Biochemist: The target chain ends in a phenylalanine, right at the binding site. The protein is bacterial selenoprotein B of glycine/betaine/sarcosine/D-proline reductase.

Its sequence: MTFSYVQFMTELMAPRPYPRQPDFEPPRLTALRKPLSESTVGIFTSAGVQIRSDKPLAETNDLSYRLIDRSVPYSALSVAHQTPVRVWALEDLNVAFPRDRLAELEAEGTIGRLAPQAVSMVGSITMFTELLQKTVPAIQRDLEEQGVDLLFLFPF

The starting 88-residue minibinder: SYYSSLFFLYPIASALLASDDDDDELEVRDDPDGVVFSRPDNPIRIVIPEYFRGLLASADDEEELAEAYRKLRSDKYYKAIKDFLERL

This is the structural model for those sequences.
Amino acid sequence: MTFSYVQFMTELMAPRPYPRQPDFEPPRLTALRKPLSESTVGIFTSAGVQIRSDKPLAETNDLSYRLIDRSVPYSALSVAHQTPVRVWALEDLNVAFPRDRLAELEAEGTIGRLAPQAVSMVGSITMFTELLQKTVPAIQRDLEEQGVDLLFLFPF
Amino acid sequence: SYYSSLFFLYPIASALLASDDDDDELEVRDDPDGVVFSRPDNPIRIVIPEYFRGLLASADDEEELAEAYRKLRSDKYYKAIKDFLERL
């Protein structure tokens, strides 16, 4: 399939869902290939979570992303995204990056494991063509290399 | 704003599941618990949970947005994530 940015944005930004007919069931999704308790769960955040000592993410139009190892303590992380609500993420990073909550679910066996690295970038991007043609395929490869079965997207 | 972040995440979710095979359909389901994306030929399922989406998207001003963020910091956030994952 040749990717069409225009078609993709048109479908996603369309103002209406197709209405559900009253007596029809919702569309079925392809089932997980593994039980949830055997699945690897990954994290994607648009909050610009980064290691504090690294070169900072730019606040807008930064097409790079970070892979945040699950062993990195929250005390070593910062948030690059410039929004008025950033202050609440700095008080409890789980607001934008709920790694602790997913790790708790891993420990109780609800999920098989938390993926070793979370994906983080700043969501203030207007360069959609390069985002979709270069950045996203790179992220896809990283997720596949980690064996991610379910990706949990956290808006910010 | 949070609304701008939602418009960013939907294209990302769709593109992460993109295939070179034009015959495969992207499956998008607006579940009561969130938006779920999948494709038959891709092993990854992608989710944007409704608790995040609904809570933050419903705020009309800064005071409502601040209240929404306070709720996300509560223990109910853990339960919402757990409940959503268990229904997949």

How do they meet?

Structural biologist: That phenylalanine, F156, lies beside the binder's first helix, while the binder's third strand pairs with the target strand leading toward it. All structures and binding effects here are computational predictions, with no experimental measurements behind them. Each step is compared with the parent, the best design so far.

Biochemist: What comes of I to L at position 48 with Y to E at position 69?

Structural biologist: Predicted binding is essentially unchanged, so the parent stays. In the third strand, L48 keeps target L153 and adds P155. In the third helix, E69 hydrogen-bonds to target W88 but gives up the tyrosine's packing against V85, V95 and F156. Gains and losses may cancel.

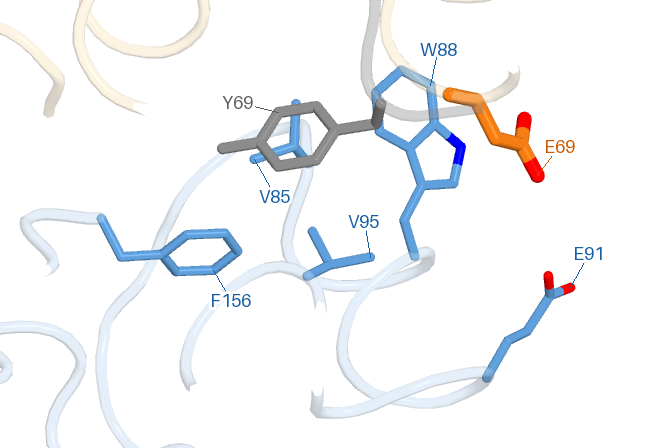
Y to E at position 69 near target V85, W88 and V95, with the old side chain gray, the new orange and target residues blue. Throughout, dashed lines are the polar contacts of just the one model drawn; a bond that most other predictions lack is treated as absent in the text.

Biochemist: And R to G at position 73 with S to R at position 74?

Structural biologist: The pair is predicted to improve binding and is carried forward. Glycine abandons target W88, V95 and a salt bridge to E91. But R74, replacing an unengaged serine, forms a salt bridge with target E104 and lies against R101 despite their like charges. Relocating the charge may help, though neither edit is isolated.

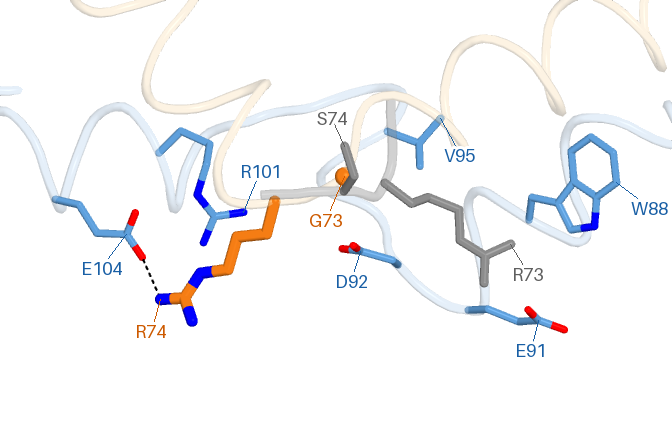
R to G at position 73 and S to R at position 74, with target W88, E91, R101 and E104.

Biochemist: What about S to G at position 5 and P to L at position 11?

Structural biologist: They make little predicted difference and are dropped. In the first helix, G5 loses a hydrogen bond to the target's F156 backbone. L11 meets target F128 and L132 where proline meets F8 and M9, apparently trading one hydrophobic patch for another.

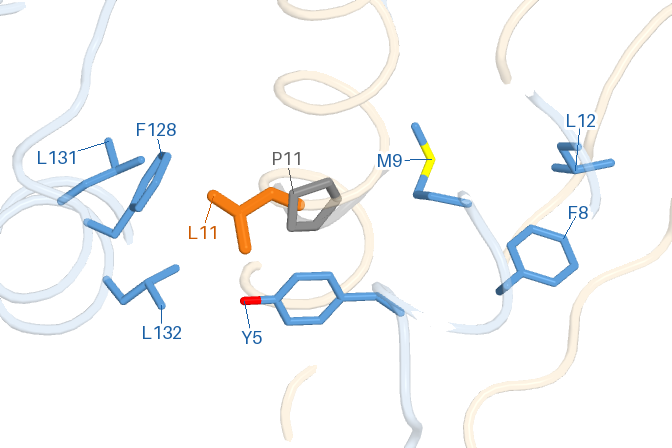
P to L at position 11, with target F8, M9, F128 and L132.

Biochemist: How about Y to Q at position 10 with I to M at position 48?

Structural biologist: This step is predicted to destabilize the complex. Binder Y10 rests on target M9, whereas glutamine only grazes P19, and binder M48 exchanges target L153 for P155. The binder also shifts, so the cause is hard to assign.

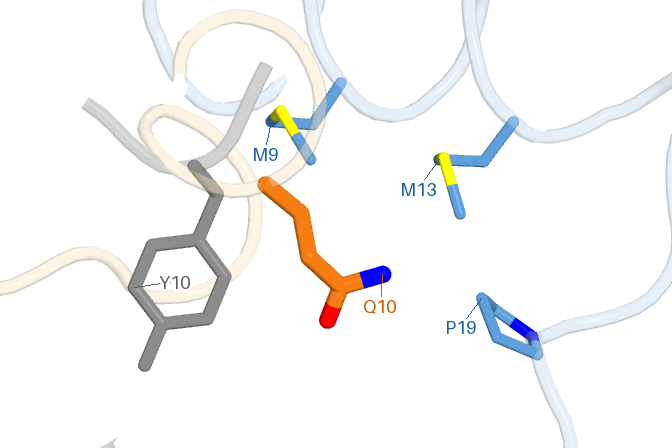
Y to Q at position 10, with target M9, M13 and P19.

Biochemist: And R to N at position 70 with Y to R at position 77?

Structural biologist: Together they are predicted to impair binding. Either residue at 70 touches target W88. In the fourth helix, Y77 lies against target P98, while arginine meets V95 instead. Aromatic rings pack well on proline, which may be what is missed.

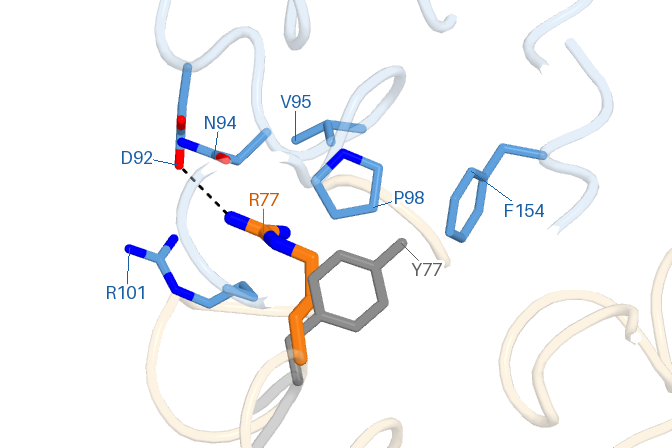
Y to R at position 77, with target V95, P98 and R101.

Biochemist: What follows from S to D at position 5 and L to F at position 9?

Structural biologist: These edits are predicted to stabilize the complex, and both join the parent. D5 keeps the hydrogen bond to the target's F156 backbone and adds others to S46 and H81. F9 retains target F44, L153 and P155 while reaching T45, S46 and F154. The carboxylate plausibly suits the polar groups and the ring fills more space, but their shares are unknown.

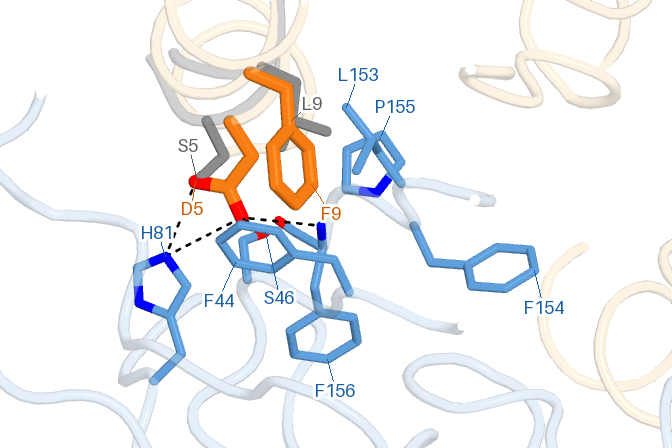
L to F at position 9 and S to D at position 5, with target F44, S46, H81 and P155.

Biochemist: Then P to F at position 43 with R to I at position 74?

Structural biologist: Binding is predicted to be severely impaired. Loop position 43 still touches target R33. I74 packs against target R101, where this parent's arginine only brushes D92 and R101. The binder also loses polar links from D5, R70 and G73 to target H81, E91 and R101, respectively. These may matter, since the edited residues' own contacts hardly explain the drop.

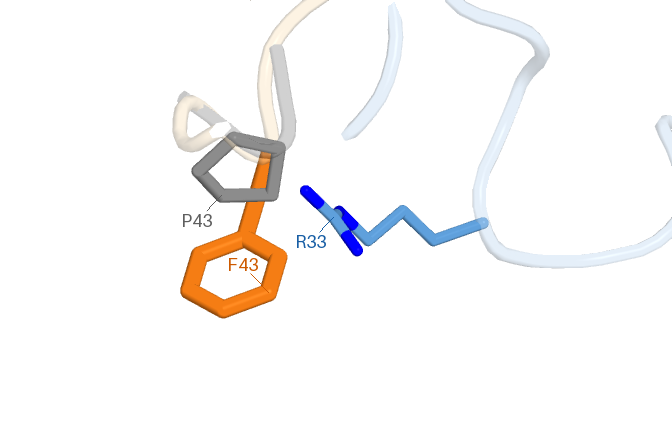
P to F at position 43, with target R33.

Biochemist: What about S to E at position 4, R to T at position 45 and A to G at position 66?

Structural biologist: Predicted stability holds level, and the parent stays. Position 4 has no lasting contact either way, and G66 mostly withdraws from target W88. T45 loses target T30 and A31 but preserves backbone hydrogen bonds with D149 and L151, suggesting that strand pairing matters more than the side chain here.

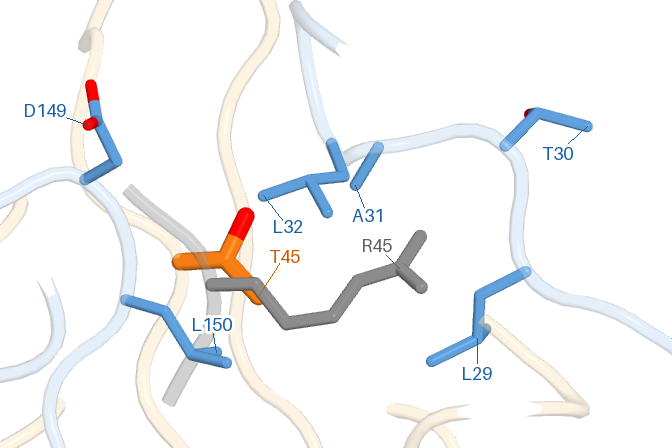
R to T at position 45, with target T30, A31, D149 and L150.

Biochemist: And D to W at position 24 with A to Y at position 66?

Structural biologist: That combination is predicted to destabilize the complex greatly. Loop position 24 stays off the interface. Y66 keeps target W88 and hydrogen-bonds to E91, but the binder moves and its D5 loses target S46 and H81. Added bulk may buy a local contact at the expense of the overall fit.

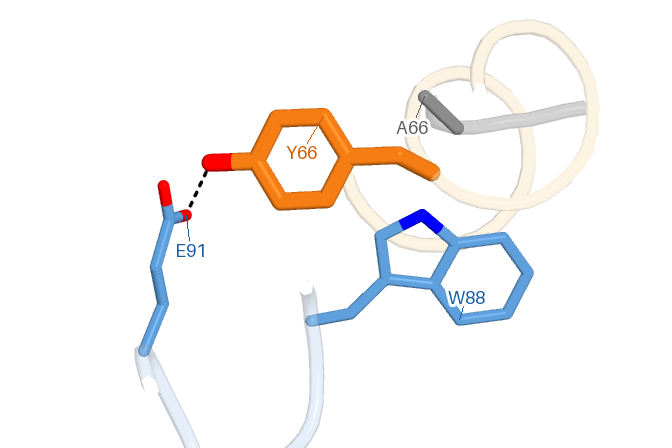
A to Y at position 66, with target W88 and E91.

Biochemist: How do Y to R at position 10, P to Q at position 11 and Y to F at position 69 fare?

Structural biologist: They are predicted to improve binding greatly, and all are kept. Position 10 moves from target M9 to Y18, and position 11 from target L132 to F128. F69 holds target V85 and W88 and swaps V95 for F8. Removing proline may steady the first helix, and shedding a hydroxyl may suit the nonpolar surroundings of 69, but no single edit can take the credit.

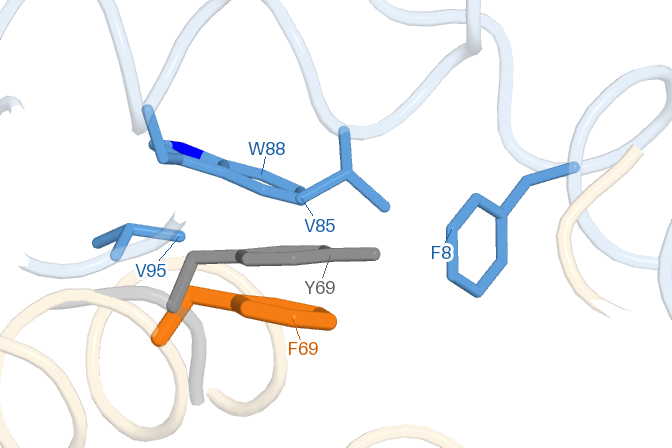
Y to F at position 69, with target F8, V85, W88 and V95.

Biochemist: What of V to P at position 47 with F to I at position 52?

Structural biologist: Predicted binding is about the same, so neither is kept. P47 packs along target L150 to F152 but, lacking an amide hydrogen, loses the backbone bond to L151. In the second helix, the smaller I52 keeps target F156 and loses V85.

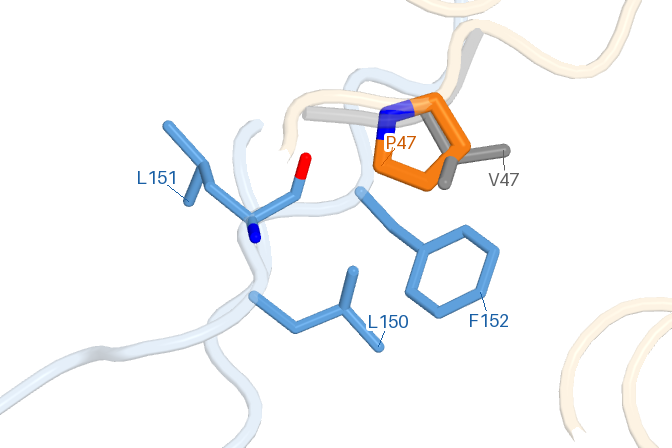
V to P at position 47, with target L150, L151 and F152.

Biochemist: And F to Q at position 9 with L to V at position 56?

Structural biologist: The complex is predicted to be destabilized. Q9 hydrogen-bonds to target S46 and the F154 backbone but packs less widely, and binder D5 loses target H81. In the second helix, V56 retains target F8 and L12 and adds M9. The new polar bonds may not repay the loss of the ring.

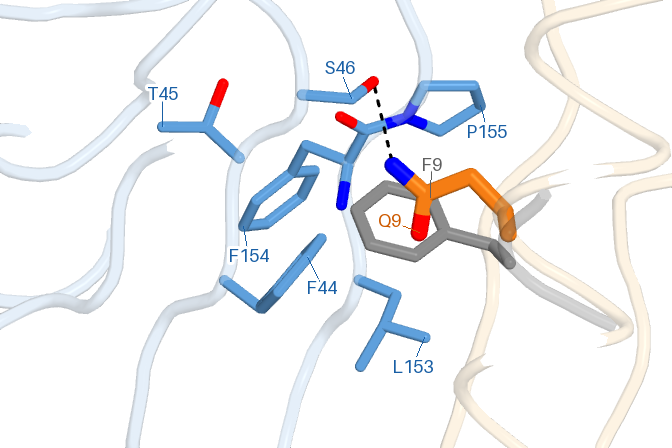
F to Q at position 9, with target F44, S46, L153 and F154.

Biochemist: What about S to G at position 1, V to P at position 47 and Y to R at position 78?

Structural biologist: This set is predicted to impair binding. G1 loses a faint contact with target E11, and P47 again forfeits the bond to target L151. In the fourth helix, R78 forms salt bridges with target E104 and E108 but lacks tyrosine's packing against L105. Since P47 also appears in a neutral step, suspicion leans toward R78.

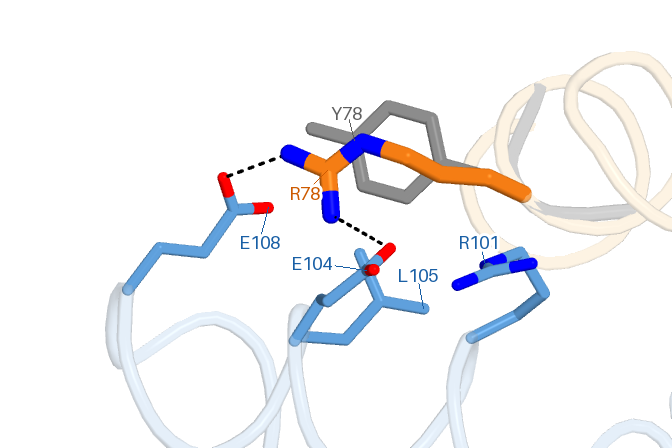
Y to R at position 78, with target R101, E104, L105 and E108.

Biochemist: And Y to F at position 2 alongside Y to R at position 78?

Structural biologist: Here the prediction is a strongly destabilized complex. Binder Y2 lies against target P155 and F156, whereas F2 meets target F3, and the binder repositions. R78 touches target E104 and L105 without salt bridges. Both steps containing R78 fare worse, though it never appears alone.

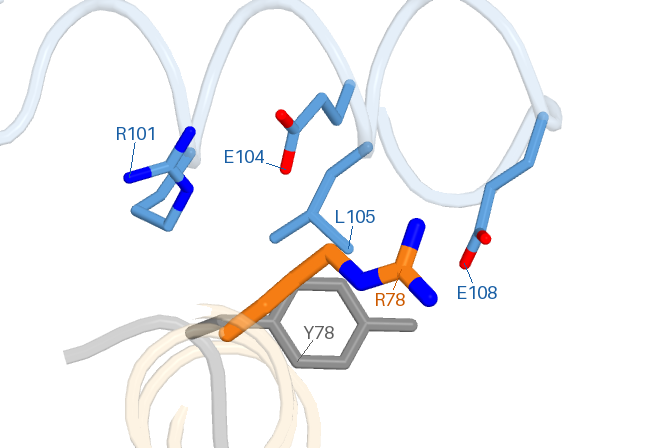
Y to R at position 78, beside target R101, E104, L105 and E108.

Biochemist: How about Y to M at position 3 with I to W at position 46?

Structural biologist: They are predicted to impair binding sharply. M3 touches target A14, giving up tyrosine's packing and hydrogen bond with L12. In the third strand, W46 adds target L151 to L153, yet binder A15 loses target V136 and binder L16 its hydrogen bond to target Q140. The bulky indole may disturb the first helix.

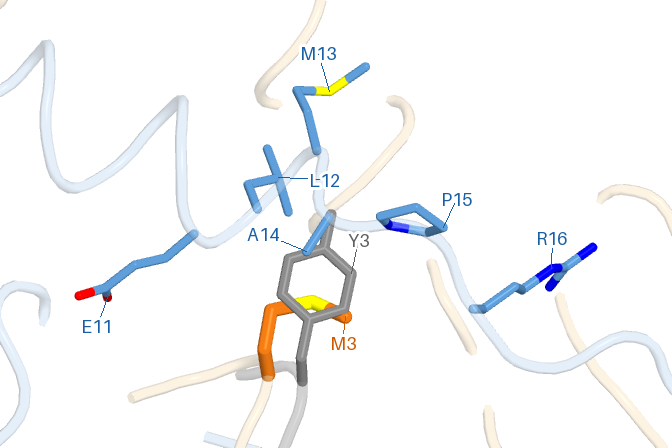
Y to M at position 3, with target L12, M13 and A14.

Biochemist: Which design comes out best overall?

Structural biologist: The one carrying D5, F9, R10, Q11, F69, G73 and R74. It is predicted to bind far better than the starting design, and its interface is modelled with confidence.

Its sequence: SYYSDLFFFRQIASALLASDDDDDELEVRDDPDGVVFSRPDNPIRIVIPEYFRGLLASADDEEELAEAFRKLGRDKYYKAIKDFLERL

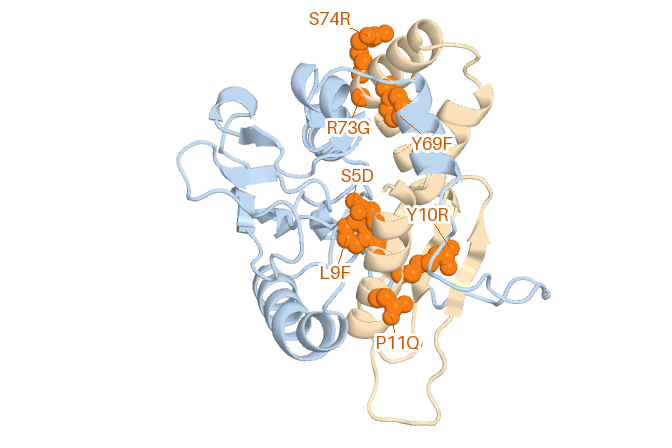
The final complex, with the target pale blue, the binder pale orange and side chains that differ from the start as orange spheres.

Biochemist: So what does this target want from a binder?

Structural biologist: The predictions favor a strand, binder positions 45 to 47, paired with the target's backbone at D149, L151 and L153. On the first helix, they favor a carboxylate at 5 for target S46 and H81, and an aromatic ring at 9 against target F44 and L153 to P155. Phenylalanine at 69, facing target F8, V85 and W88, is favored together with binder R10 and Q11, as is glycine at 73 with arginine at 74.

They also favor keeping the binder's tyrosines: Y2 by target F156, Y3 by target L12, Y77 on target P98 and Y78 on target L105. They disfavor glutamine at 9, arginine at 77 or 78, isoleucine at 74, and large rings at 46 or 66. Because the edits come in groups, each preference remains an inference.